# Substitutions in a minibinder against an archaeal HD domain protein

Target, an archaeal HD domain protein (possibly a single domain of it): MDAKTKNAILLAAKTLLTDPTHDFSHAQRVERLCIKIAKTEKSADTSILFAASYLHDIGYSRDYEMHHSLGAKMAEKILKGCSFPKEKIPAVCSCISKHRFSTAHKGETIEEKILQDADKLDSMGAIGIARCYYWTGQRKLPLQIAHAHFPEKLLKLSSLMNTKEGKKIAKERHAYMQKFLAILD

Starting minibinder: MSEMIKKFFESFFDILPGVKGIDEENLYELFKVMLNNAYQKEEKTEELLDEKTVSKLFEEFKKFFKEKLK

A model of the two together, with the target as the first chain:
């Protein structure tokens, strides 16, 4: 994928990711995780992963409940408008539409599996802890809401990894969260 | 041309998260990139619209945006 198309996708993400809990830096970390996981998945299309990483949360700023389906529609229009390869657009949109929905819905393509892993991993470990409390504070909720989020969701994410490398990273990040919680009282 | 602009405004409106939190300078640059891609495809050219034309259309788009939110 040429630099002009990459820069246009980055510009779209910088412009449209307006929620501080699902911002451009989250998209950057997800893309880096996708790259790391993809090193052991030679069939993975890195241009699909790049576009999906930066665009997966663009619907979030508009509607939290429907951001996965709305974001896919928005991404289609952005990618057409940024000269992204037309034949790859459906795969990017599929990644986006499935990325949040699927504790029960495994990704079907390798790109979908990688994105699901990368997104869950950014909710784990040190960064996952920081994001959890930041999200809670942004909504003026008591700390108990953040504490409850760990057993309700974050501590379950390790068992939901699709890829071998995703499982490896998740094991490390899960252990870190357990250490944190043991200290926290 | 006018039809292309109308379709572009509708399409560009559909990708916006609303008005809050958007850096207008970034929005203008995104508008320019996507508008020029639509223009180049419609006119089968590699030429870019001049900056004054893009700026004028961006101001028109902002009026269109406000009207559509009503």

Every structure and binding outcome here is a computed prediction, not a measurement.

## Trial 1: P17V

Q: Binder loop residue P17 rests against target L16. Is a gain, a loss or no change predicted from P17V?

A: A gain, so this variant becomes the reference, the best design so far. V17 makes a backbone hydrogen bond to target R62, and binder K20 makes one to target T18. Binder I15 and V19 now meet target L16, though I15 leaves target M74. Removing proline's rigid ring probably lets the loop settle better.

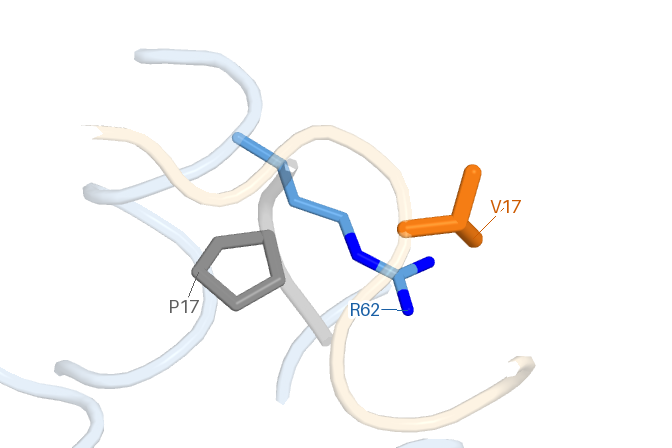
P17V beside target R62, with the old side chain gray, the new one orange and the target blue. Only one of the repeated predictions is pictured each time, with dashes for its possible hydrogen bonds; some don't hold up in repeat predictions, and the text doesn't count them.

## Trial 2: K6R, N26L, K41E

Q: Binder N26 touches target T15, while K6 and K41 have no steady partner. Is this variant predicted to bind more strongly than the reference, or more weakly?

A: More strongly, and all three substitutions carry forward. L26 keeps a backbone hydrogen bond to target T15 and lies against both T15 and K14. E41 forms a salt bridge with target K86, while R6 remains unengaged. Nonpolar packing and charge pairing may both help, but their effects cannot be separated here.

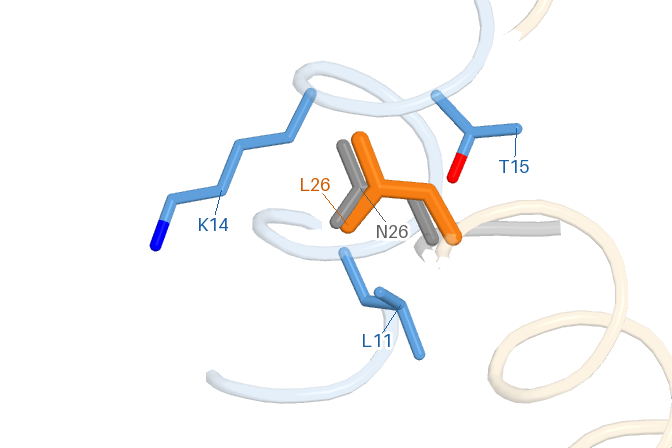
N26L beside target L11, K14 and T15.

## Trial 3: L16E, I22V, V33Q

Q: Binder L16 grazes the target's own L16, I22 grazes target T15, L16 and T18, and V33 grazes target A8 and L11. Would these substitutions alter predicted binding?

A: Yes, it weakens. Q33 settles against target A8 and L11, while E16 and V22 make only glancing contact. Replacing two hydrophobic side chains with polar ones may cost more than the added contact returns.

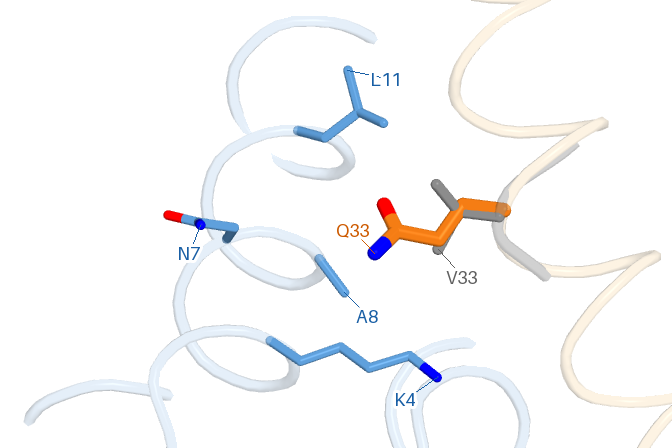
V33Q with target K4, N7, A8 and L11.

## Trial 4: I15Y

Q: I15, in the binder's first helix, nestles against target L16, K77 and I78. Could tyrosine give a tighter predicted hold?

A: No, a far looser one. Y15 retains target K77 and I78 but loses L16. The large, flat ring probably fits this spot less well than compact, branched isoleucine.

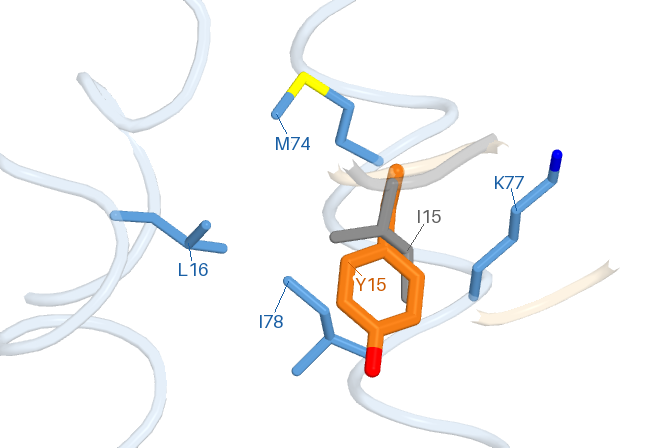
I15Y among target L16, M74, K77 and I78.

## Trial 5: L26E

Q: L26, in the binder's second helix, lies against target K14 and T15. Does predicted binding rise after L26E?

A: No, it falls. E26 keeps the contact and backbone hydrogen bond with target T15, but loses K14 and forms no salt bridge. This suggests that the lysine serves here as a nonpolar surface rather than a charge partner.

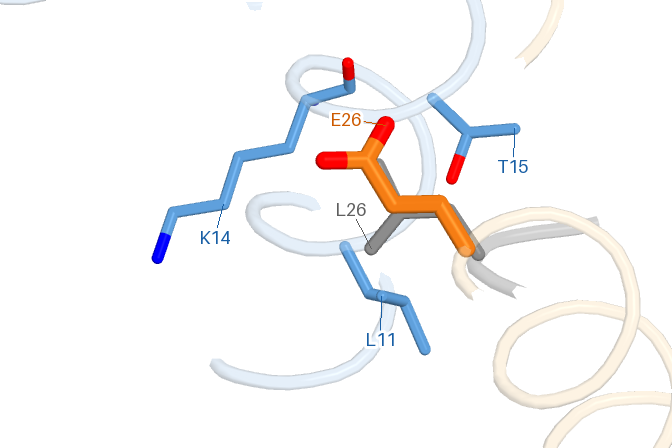
L26E beside target L11, K14 and T15.

## Trial 6: I15Y, I22Y, L26Y

Q: Binder I15 contacts target L16, K77 and I78, I22 skims the surface, and L26 meets target K14 and T15. Do three tyrosines bring a predicted gain, loss or no change?

A: A large loss, with no reliable binding arrangement. I15Y is already damaging alone, so the effect of the other two rings is unclear.

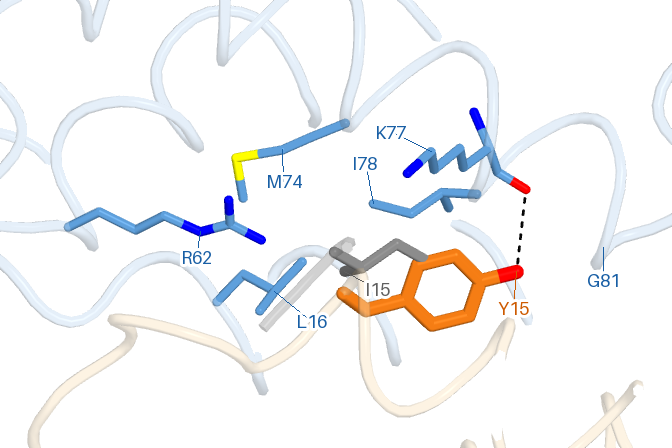
I15Y with target L16, R62, M74, K77, I78 and G81.

## Trial 7: L30V

Q: L30, in the binder's second helix, sits on target L11, A12 and T15. Is the valine variant modelled as a stronger or weaker binder than the reference?

A: A weaker one. V30 still touches target L11 and T15 but no longer A12. One carbon shorter, valine probably cannot fill the space above that small alanine.

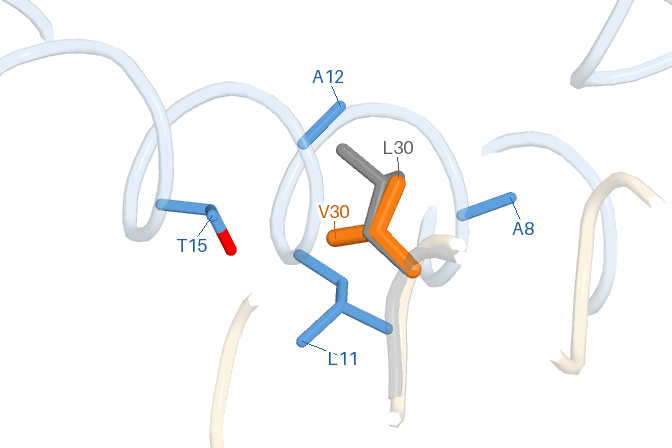
L30V facing target A8, L11, A12 and T15.

## Trial 8: D14I, E29M, L30M

Q: Binder D14 has a salt bridge to target K77 and a backbone hydrogen bond to R62. Binder E29 touches target L11, and L30 covers target L11, A12 and T15. Would replacing all three change predicted binding?

A: Yes, it becomes much weaker. The binder shifts, I14 and M29 lack steady contacts, and M30 only brushes target L16. Binder V19 and L27 also lose their partners. The missing salt bridge may contribute, though no substitution is isolated.

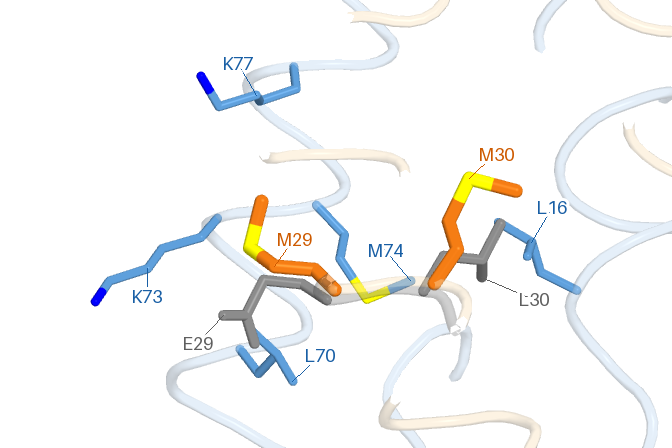
L30M and E29M with target L16, L70, K73, M74 and K77.

## Trial 9: D14E, V19F, N37D

Q: Binder D14 engages target K77 and R62, V19 leans on R62, and N37 hydrogen-bonds to the backbone of target G81. Could these substitutions tighten the predicted hold?

A: No, it loosens greatly. F19 spreads across target L16, I58, S61 and R62, but binder I15 loses target L16 and binder L27 loses target T15. E14 keeps the salt bridge without the R62 bond, and D37 bonds to target S83 instead of G81. The ring's broader contact apparently cannot offset these disruptions.

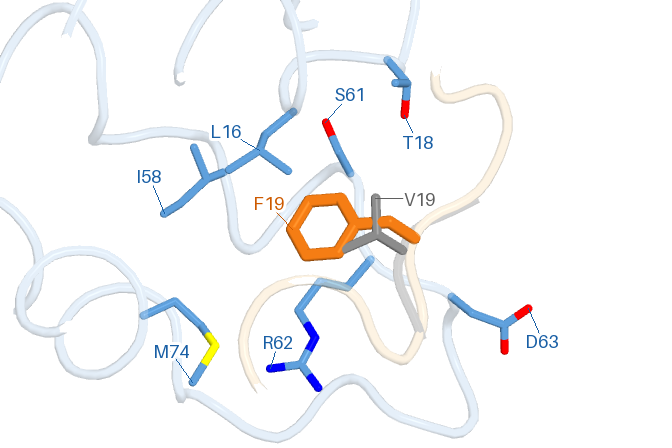
V19F among target L16, T18, I58, S61, R62, D63 and M74.

## Trial 10: S11I, I15T, M34G

Q: Binder S11 brushes target K77, I15 meets target L16, K77 and I78, and M34 covers target G81. Is the prediction a gain, a loss or no change?

A: A large loss, and the binder cannot be placed reliably. Polar threonine and tiny glycine plausibly remove hydrophobic packing, and glycine may also destabilize the second helix.

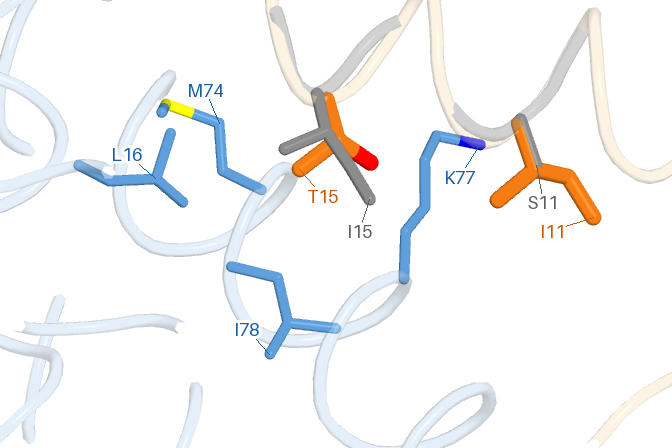
I15T and S11I overlaid on the reference pose, with target L16, M74, K77 and I78.

## Trial 11: I22A, L27F, L30G

Q: Binder I22 lightly touches target T15, L16 and T18. Binder L27 and L30 both press on T15, with L30 also reaching target L11 and A12. Is this variant expected to bind more strongly or more weakly?

A: Far more weakly, with no dependable pose. Since even valine falls short at position 30, glycine is a likely contributor, though the other substitutions may matter too.

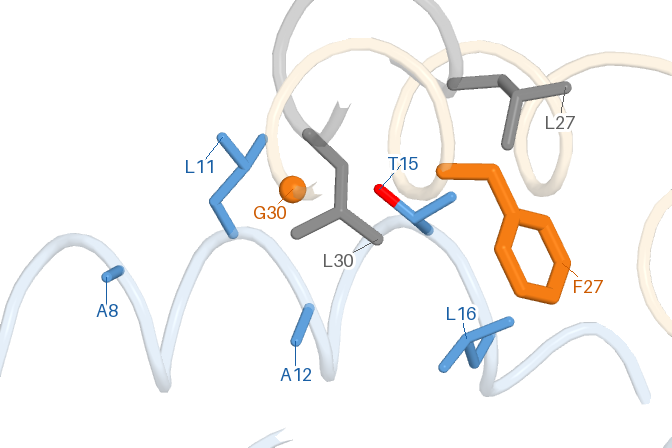
L30G and L27F overlaid on the reference pose, with target A8, L11, A12, T15 and L16.

## Trial 12: L30Q

Q: Binder L30 covers target L11, A12 and T15. Would glutamine make any difference to predicted binding?

A: Yes, it weakens. Q30 reaches the same residues and even adds a hydrogen bond to target T15. Burying its amide probably costs more than that bond repays. Together with L30V, this suggests the position needs both reach and nonpolar character.

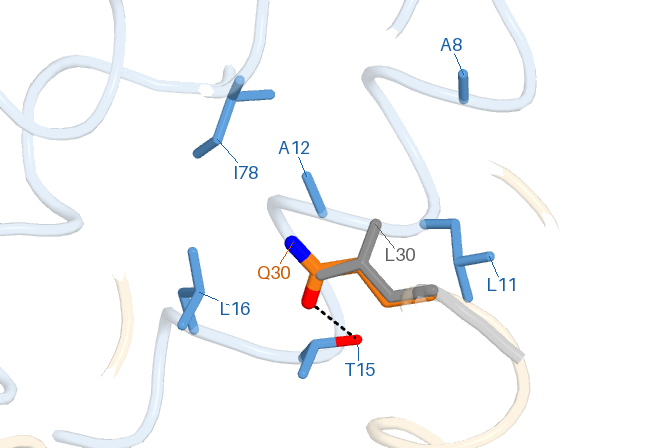
L30Q with target A8, L11, A12, T15, L16 and I78.

## Trial 13: V19A, E29M, M34N

Q: Binder V19, E29 and M34 rest on target R62, L11 and G81, respectively. Could these replacements give a tighter modelled hold?

A: No, a much looser one, and the binder's placement is uncertain. Smaller A19 and polar N34 may weaken separate patches, but there are no trustworthy contacts to confirm this.

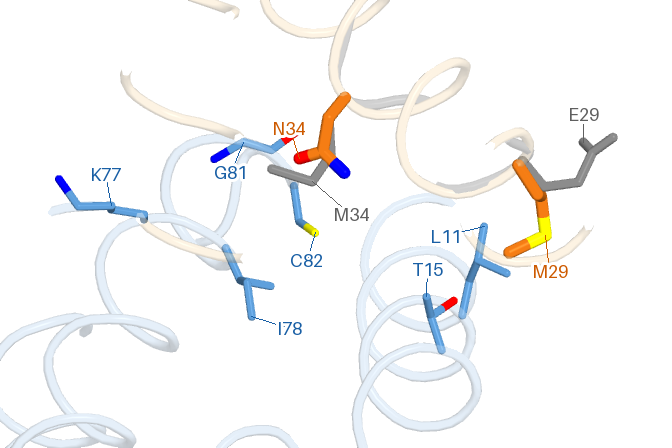
M34N and E29M overlaid on the reference pose, with target L11, T15, K77, I78, G81 and C82.

## Trial 14: M34L

Q: M34, in the binder's second helix, lies over target G81. Does computed binding rise after M34L?

A: No, it stays about level, and the reference keeps M34. L34 touches target G81 and C82, and binder V33 settles against target L11, without evident benefit. Either hydrophobic side chain seems adequate.

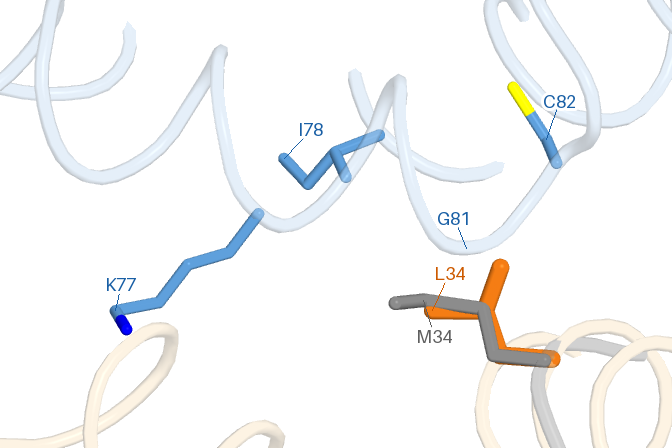
M34L beside target K77, I78, G81 and C82.

## Trial 15: I22V, L30I, E41F

Q: Binder I22 skims the target, L30 sits on target L11, A12 and T15, and E41 pairs with target K86. Is a gain, a loss or no change expected?

A: A large loss, leaving no convincing pose. Phenylalanine cannot form the salt bridge, and isoleucine, which branches nearer the backbone, may fit position 30 poorly. Neither explanation is tested alone.

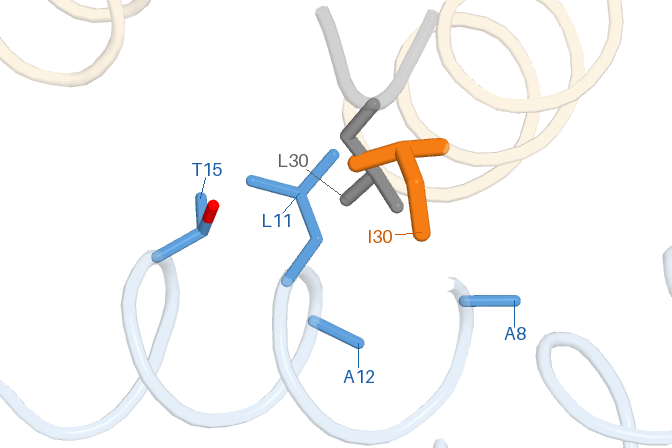
L30I with target A8, L11, A12 and T15.

## Trial 16: N37L

Q: Binder N37 hydrogen-bonds to the backbone of target G81. Is the N37L variant predicted to be a stronger or weaker binder than the reference?

A: A far weaker one. L37 only grazes target A8, G81 and C82, while binder V19 loses target R62 and binder L26 loses target K14. Leucine's side chain cannot make the hydrogen bond, which probably helps align the wider interface.

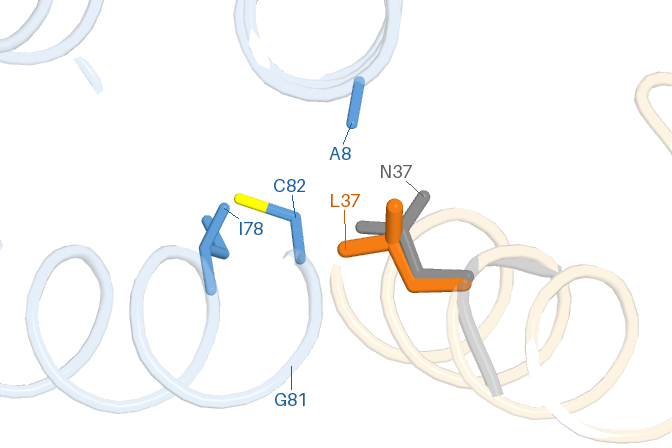
N37L near target A8, I78, G81 and C82.

## The final design and what the target wants

The best design comes from trial 2. It carries K6R, P17V, N26L and K41E, and is predicted to bind far better than the start, with a confidently modelled interface.

Final sequence: MSEMIRKFFESFFDILVGVKGIDEELLYELFKVMLNNAYQEEEKTEELLDEKTVSKLFEEFKKFFKEKLK

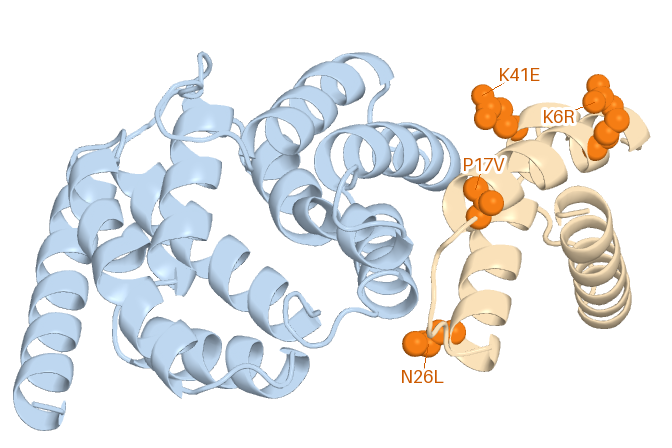
The final complex, with the target pale blue, the binder pale orange and the substituted side chains as orange spheres.

The predictions favor aliphatic side chains on the target's helices: binder I15 against target L16, K77 and I78, binder L26 against target K14 and T15, and binder L30 against target L11, A12 and T15. Methionine or leucine suits position 34, and valine is preferred to proline at loop position 17.

Among polar contacts, they most clearly favor binder N37 bonding to the backbone of target G81. Acidic binder residues D14 and E41 pair with target K77 and K86, though these positions change only alongside others.

They disfavor tyrosine at binder position 15, glutamate at 26, a shorter or polar side chain at 30, and leucine at 37.